A nanobody against a PadR family regulator from Arthrobacter

The surface that this nanobody covers lies on a PadR family transcriptional regulator from Arthrobacter. It consists of helical turns rich in glycine and alanine, together with the adjoining loops. Such small residues leave the backbone exposed, so a binder must supply most of the bulk that fills the interface. All structures here are computed, and each gain or loss of binding is a prediction rather than a measurement.

The target, possibly one domain of the full protein: MAHPSEEEEWIRARIASWVETYKKSMLTPVILRVVAEHQPVTVAGIAAGVASGTGWKITERSLYRTLKRLQDAGLLHGEEVEVPRTGARRKDISLTGAGEQFLAGIRANLVE

The starting nanobody: EVQLVESGGGLVQAGGSLRLSCVASGITISGKFMAWYRQPPGNERDWVATIDGSSLYYADSVKGRFTVSRDNAKNTLYLQMNSLEPEDTATYYCWDIKDDIWGQGTLVTVSS

Here is the predicted structure of the unmutated complex.
Amino acid sequence: MAHPSEEEEWIRARIASWVETYKKSMLTPVILRVVAEHQPVTVAGIAAGVASGTGWKITERSLYRTLKRLQDAGLLHGEEVEVPRTGARRKDISLTGAGEQFLAGIRANLVE
Amino acid sequence: EVQLVESGGGLVQAGGSLRLSCVASGITISGKFMAWYRQPPGNERDWVATIDGSSLYYADSVKGRFTVSRDNAKNTLYLQMNSLEPEDTATYYCWDIKDDIWGQGTLVTVSS
């Protein structure tokens, strides 16, 4: 059984911490990009787009809280619609003009 | 009237292969944002794969073993499943993410 050195363990911990910070800061632009590409889109559709684009596991509750913050900040707009085929109700999410500007601003500052 | 109907499930031994079909009616699936999900017995639905235009995305647990494809002439989405493992046992669902329409599911059982 191999035992990683203390240096290897320290490096892994540093990478994990950095990645966690990266995911937290990037969740918003990822969500906005999914919305921009698929709007009008449901919360479930956004969850699917985030999963597909990043591989990140995000709970529906965590996603809902983030979407509410973005709506409250004026970056997203939610509209309840009736599905014509079934009569069921769903909430469609789209970008506001401010949301488009915010996403564009983040994209302009991304570093490779 | 929009329907997604999955088929191709069944009993298969570990290491085997199956191809699932999702036939759409009432909509055209060409270019649509669609996904495969699965629900293992007694568990929640898990994401398996997504097709978004020509882009394909896979959950880590199925990468290299599963392939999504789309036949526009037959209005059918496919999931080719190779090297099946007992952990792949689940009911598999096709999802039209844009219109929020699910199929009824097809059961896949992988025996050891």

Residues are numbered sequentially along each chain, not by an antibody scheme. Each round alters the binder and compares the result with the baseline, the best design up to that point.

Round 1 makes the change p.Phe33Gln in CDR1, where the binder's phenylalanine packs against target His38. Predicted binding is greatly reduced. The variant cannot be placed on the target with confidence, so its contacts are unknown. A flexible amide is probably a poor substitute for a broad ring beside the histidine.

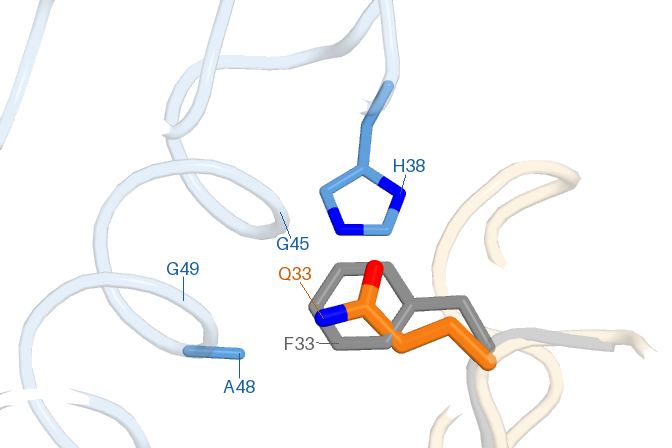
The change p.Phe33Gln, overlaid on the earlier design's pose, with the old side chain gray, the new one orange, and target His38, Gly45, Ala48 and Gly49 blue. These views use one predicted model apiece and draw its polar contacts as dashes; a bond that most other predictions lack is treated as absent in the text.

In round 2, p.Tyr57Gln replaces a CDR2 tyrosine that rests on target Ser52. The result is a predicted loss. No reliable binding arrangement emerges, which suggests that the starting design draws some support from the ring at this position.

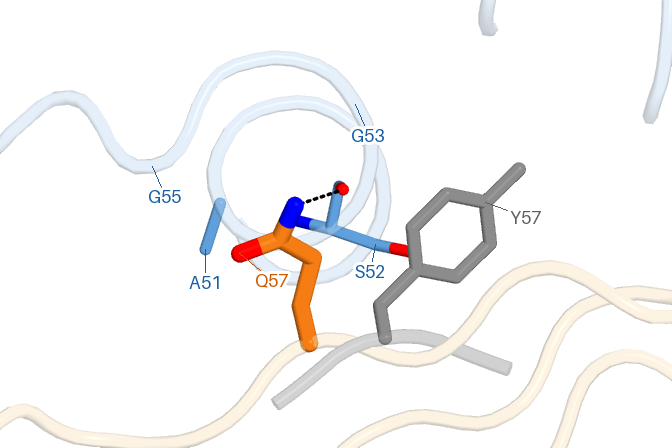
The change p.Tyr57Gln near target Ala51, Ser52, Gly53 and Gly55.

Round 3 turns to CDR3 with p.Trp95Tyr, at a tryptophan that covers target Ala44 and Ala48. Predicted binding is reduced, and the variant's position on the target is uncertain. Tyrosine is also aromatic, but its single ring may cover too little of the two methyl groups in this setting.

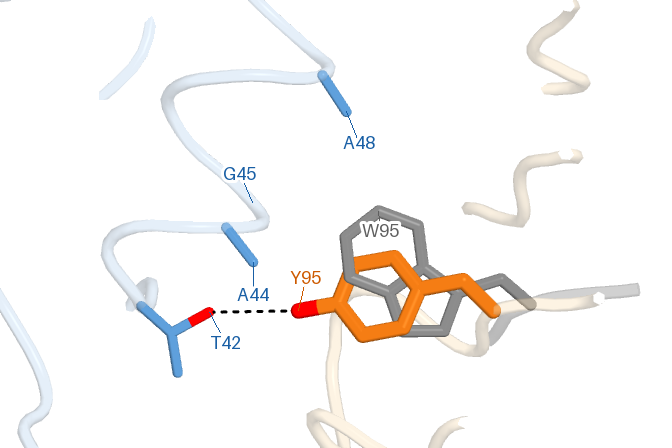
The change p.Trp95Tyr beside target Ala44, Gly45 and Ala48.

The binder's Ile97, also in CDR3, lies against target Gly45, and round 4 tests p.Ile97Gln. This brings a predicted loss, with no dependable model of the complex. Glycine has no side chain to pair with an amide, so a compact hydrocarbon plausibly suits this spot better.

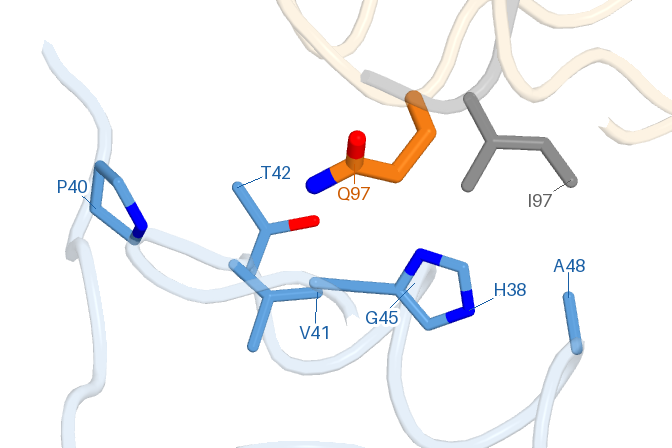
The change p.Ile97Gln near target His38, Val41, Gly45 and Ala48.

Round 5 combines p.Phe33Ser, p.Tyr57Trp and p.Ile101Leu. The phenylalanine touches target His38, the tyrosine touches target Ser52, and Ile101 in CDR3 has no consistent partner. Predicted binding is sharply reduced, and the docking is unresolved. Removing the ring at position 33 is a reasonable suspect after round 1, but the three effects cannot be separated.

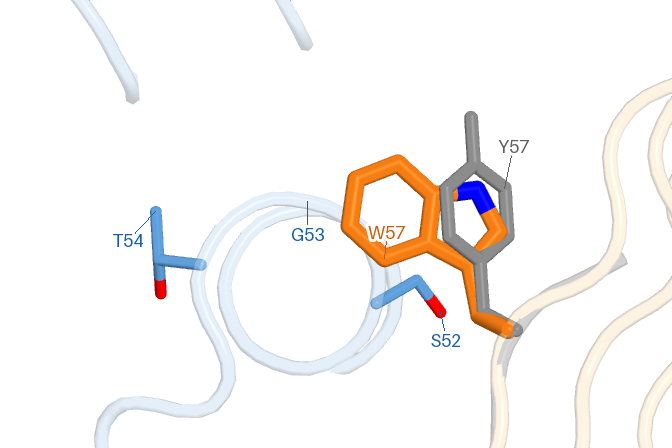
The change p.Tyr57Trp, overlaid on the earlier design's pose, beside target Ser52, Gly53 and Thr54.

Round 6 combines p.Phe33Trp, p.Tyr57Gln and p.Trp95Tyr, replacing the rings that meet target His38, Ser52, and the Ala44 and Ala48 pair, respectively. Predicted binding is improved, and all three changes enter the baseline. The binder's Trp33 keeps the contact with target His38 and extends over Val41, Gly45 and Gly49. Its Gln57 still packs on target Ser52, while Tyr95 only grazes target Ala44 and Gly45. Binder Asp52 also no longer sits close to the like charge of target Glu37.

The broad indole may be filling the space above the glycines, but it is not tested alone, so the gain belongs to the combination. The other two changes each give a predicted loss on their own, which shows how much a substitution can depend on its neighbors.

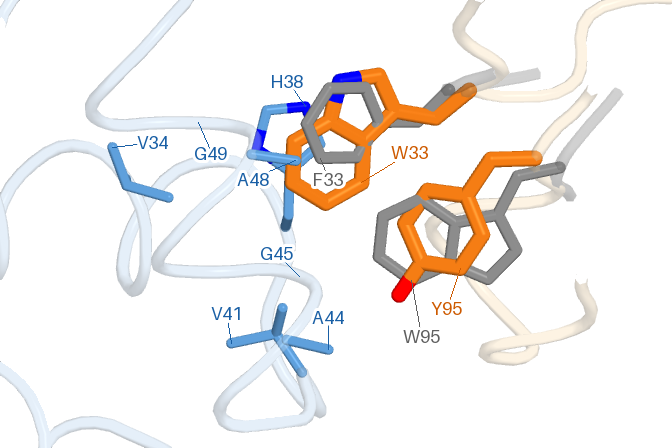
The changes p.Phe33Trp and p.Trp95Tyr with target Val34, His38, Val41, Ala44, Gly45, Ala48 and Gly49.

In the new baseline, the binder's Ile97 touches both Gly45 and Ala48 of the target. Round 7 introduces p.Ile97Leu, and a large predicted loss follows. The variant finds no convincing placement. Leucine is about as large and hydrophobic as isoleucine but branches one carbon farther out, so exact shape appears to matter against this helix.

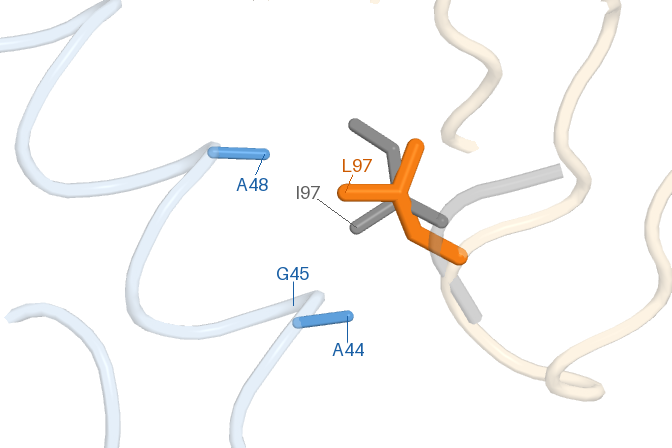
The change p.Ile97Leu beside target Ala44, Gly45 and Ala48.

Round 8 applies p.Thr50Asn to a CDR2 threonine that packs against target Ser52. Predicted binding is much reduced, and no trustworthy contacts can be read. Threonine offers a methyl and a hydroxyl close to the backbone, and the longer amide may fit poorly in their place.

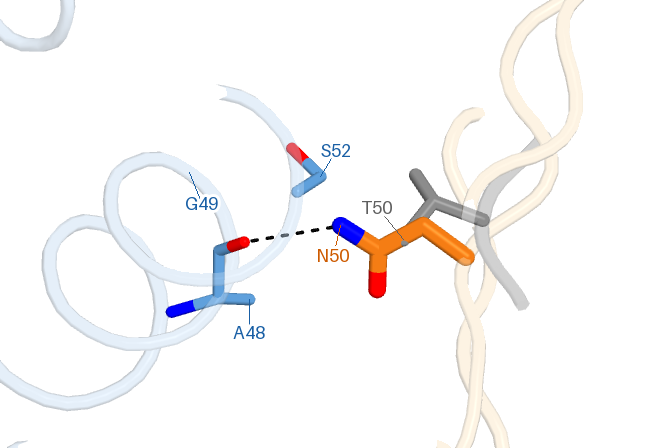
The change p.Thr50Asn near target Ala48, Gly49 and Ser52.

Round 9 makes p.Ser54Asp, at a CDR2 serine with no lasting contact with the target. There is a predicted gain, and the change is kept. The aspartate has no steady partner either, so the contacts do not explain the result. An effect on the shape of the loop is possible.

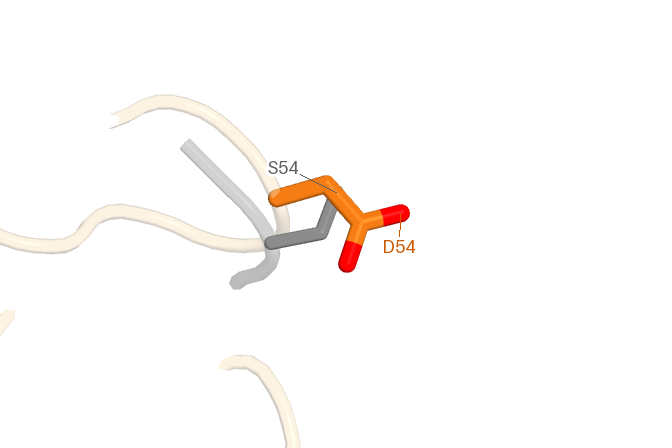
The change p.Ser54Asp, with no target residue near enough to be drawn.

The change in round 10 is p.Ile101Thr, where the binder's isoleucine now brushes target Arg85. Predicted binding is reduced. The smaller, more polar threonine makes no regular contact with the target. So faint a touch is a thin explanation, and the isoleucine may also help to support CDR3.

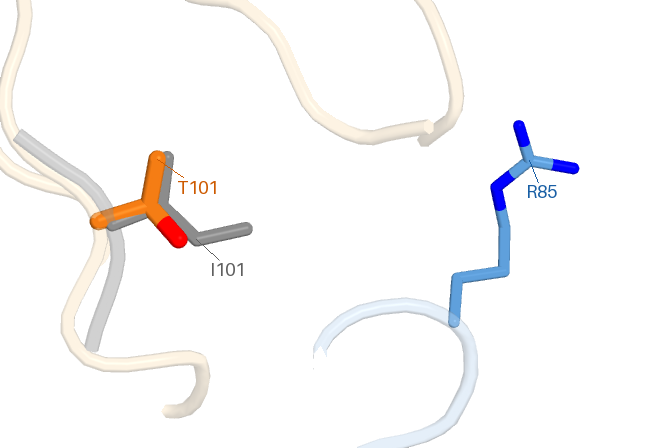
The change p.Ile101Thr near target Arg85.

Round 11 tests p.Asp99Phe in CDR3, where the aspartate lies just within reach of target Arg90. The predicted loss is large, and the model cannot settle on a bound arrangement. A bulky, uncharged ring may give up a weak attraction to the arginine or disturb the loop.

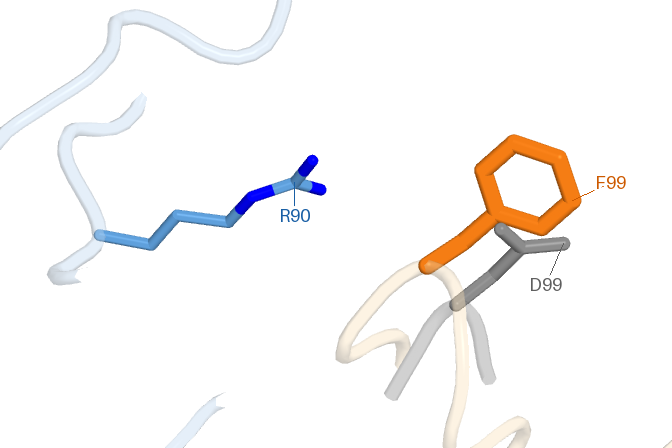
The change p.Asp99Phe near target Arg90.

Round 12 repeats p.Ile97Leu, this time on the baseline carrying Asp54, with the isoleucine still against target Gly45 and Ala48. Predicted binding is again greatly reduced, and the placement is again unreliable. The agreement strengthens the inference that hydrophobicity alone is not enough here.

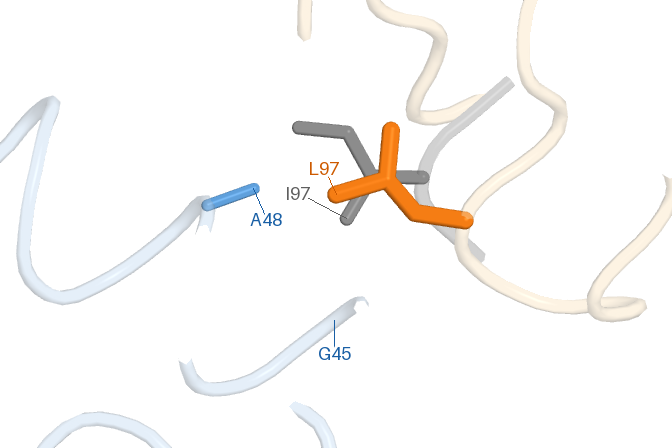
The change p.Ile97Leu beside target Gly45 and Ala48.

In round 13, p.Ile97Arg replaces the same isoleucine over target Gly45 and Ala48. A large predicted loss results, without a credible model of the complex. Neither target residue can balance a positive charge, and the long side chain probably cannot reproduce the compact fit.

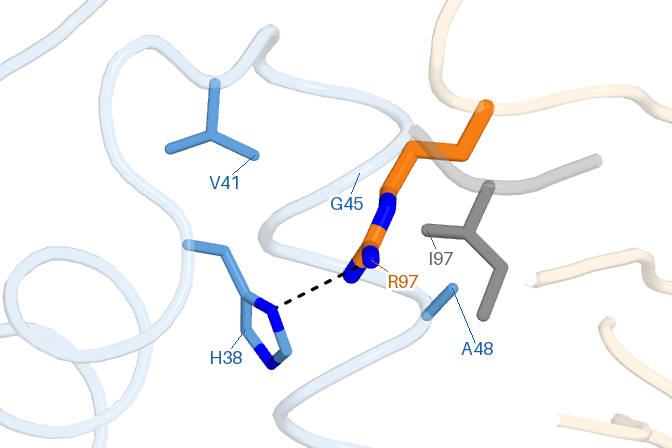
The change p.Ile97Arg near target His38, Val41, Gly45 and Ala48.

Round 14 makes p.Gln57Thr, at a binder glutamine that lightly touches target Ser52 and Gly53. Predicted binding is reduced. Threonine keeps a faint contact with Ser52 but none with Gly53, which suggests that it is too short to follow the target loop.

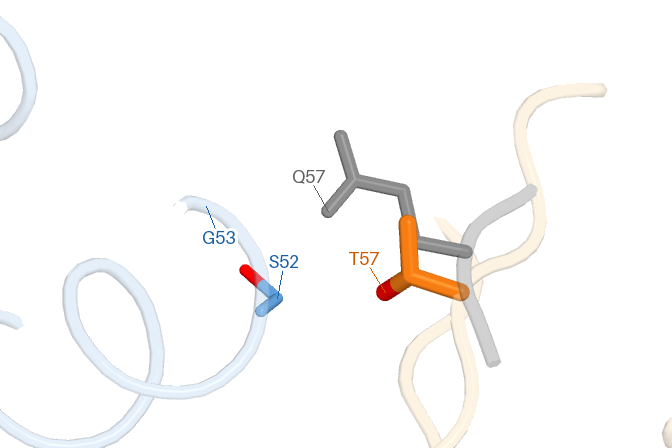
The change p.Gln57Thr beside target Ser52 and Gly53.

By round 15, the binder's Trp33 spans target Val34, His38, Val41, Gly45 and Gly49, and the change is p.Trp33Asn. Predicted binding is severely reduced. Where the variant would sit is unclear, but a small amide could hardly cover the same area. Together with the glutamine and serine variants, this points to a need for a large ring.

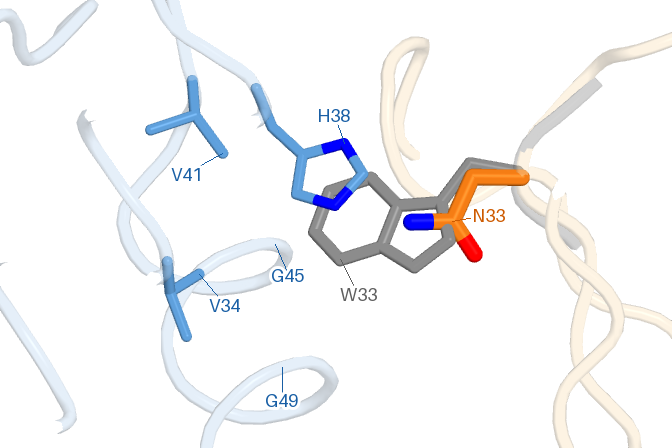
The change p.Trp33Asn, overlaid on the earlier design's pose, with target Val34, His38, Val41, Gly45 and Gly49.

Round 16 introduces p.Asp52Ser in CDR2, where the binder's aspartate forms a hydrogen bond with target His38. The outcome is a large predicted loss, and no well-defined complex appears. Serine can also form hydrogen bonds, but it is shorter and uncharged, and probably cannot engage the histidine in the same way.

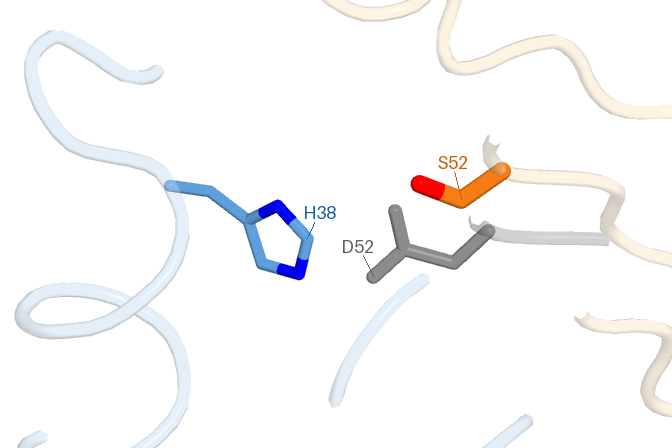
The change p.Asp52Ser beside target His38.

Round 17 tests p.Ser55Lys, at a CDR2 serine that has no regular partner on the target. Predicted binding is improved, and the lysine joins the baseline. It makes no persistent target contact, leaving the gain without a direct structural explanation. An indirect effect through the loop's charge or conformation is conceivable.

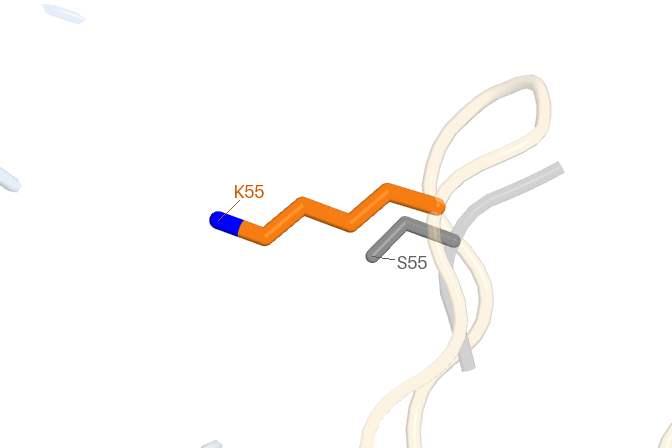
The change p.Ser55Lys, with no target residue close enough to be shown.

Round 18 returns to the binder's contact with target Gly45 and Ala48 through p.Ile97Phe. Predicted binding is greatly reduced. The phenylalanine packs on target Ala48 and Gly49 and forms a backbone hydrogen bond with Thr42. Elsewhere, however, three baseline contacts disappear: the salt bridge from binder Asp46 to target Lys57, the packing of binder Trp47 on target Gly55, and the hydrogen bond from binder Thr50 to target Ser52. The larger ring seems to shift the nanobody, gaining local contacts at the expense of distant ones.

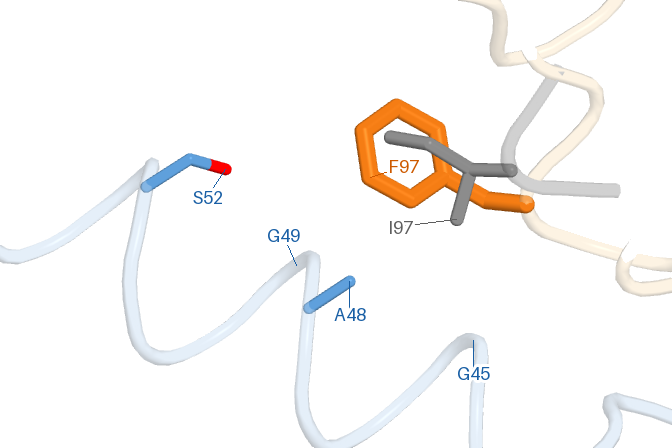
The change p.Ile97Phe with target Gly45, Ala48, Gly49 and Ser52.

Round 19 makes p.Gln57Val, where the binder's glutamine now packs against target Ser52 and Gly53. This gives a large predicted loss. Valine touches only Ser52. Binder Trp33 also loses target Val34, Trp47 loses target Gly55, and the salt bridge between binder Asp46 and target Lys57 is gone. As with threonine, a short, branched side chain appears unable to span the loop, and here the disturbance spreads across the interface.

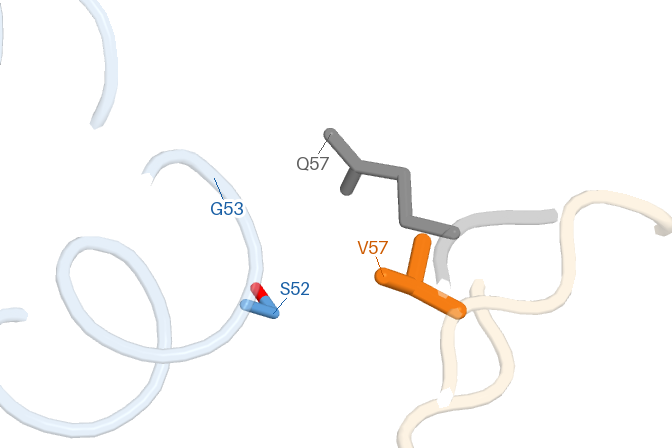
The change p.Gln57Val beside target Ser52 and Gly53.

The best design is therefore the baseline from round 17, carrying p.Phe33Trp, p.Ser54Asp, p.Ser55Lys, p.Tyr57Gln and p.Trp95Tyr. Its predicted binding is greatly improved over the start, although confidence in the modelled interface is only moderate.

The final nanobody: EVQLVESGGGLVQAGGSLRLSCVASGITISGKWMAWYRQPPGNERDWVATIDGDKLQYADSVKGRFTVSRDNAKNTLYLQMNSLEPEDTATYYCYDIKDDIWGQGTLVTVSS

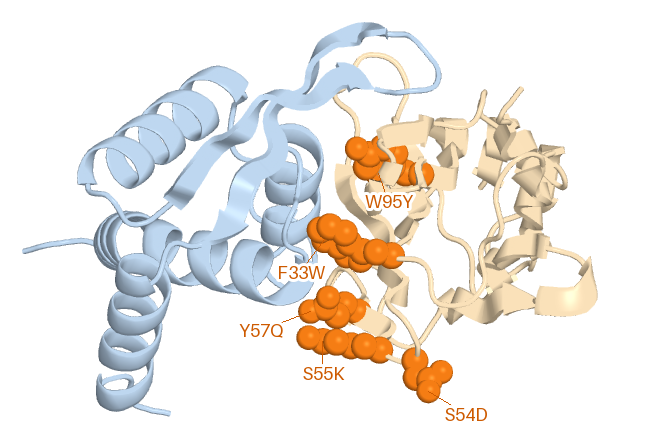
The whole final complex, with the target pale blue, the binder pale orange, and side chains that differ from the start as orange spheres.

Against this target, the predictions favor close-fitting side chains over the small helical residues, flanked by polar contacts. Binder position 33 calls for a large aromatic ring, with tryptophan covering target Val34, His38, Val41, Gly45 and Gly49. Position 97 favors isoleucine over target Gly45 and Ala48. In CDR2, aspartate at 52 suits target His38, threonine at 50 suits target Ser52, and glutamine at 57 reaches target Ser52 and Gly53, though it is favored only in the company of Trp33 and Tyr95. Binder Asp54 and Lys55 bring predicted gains without steady contacts, and Asp99 and Ile101 are preferred to the replacements tested singly.

Other binder residues contribute to the modelled interface but remain untested. Lys98 forms hydrogen bonds to the backbone of target His38 and Pro40. In the framework, Trp47 lies across target Ala51, Ser52, Gly53 and Gly55, Asp46 pairs with target Lys57, and Val2 packs on target Arg85.

The predictions argue against smaller polar residues at binder position 33, short branched ones at 57, asparagine at 50, serine at 52, and glutamine, arginine, phenylalanine or even leucine at 97. They favor preserving the fit along the whole surface over adding a contact at one spot.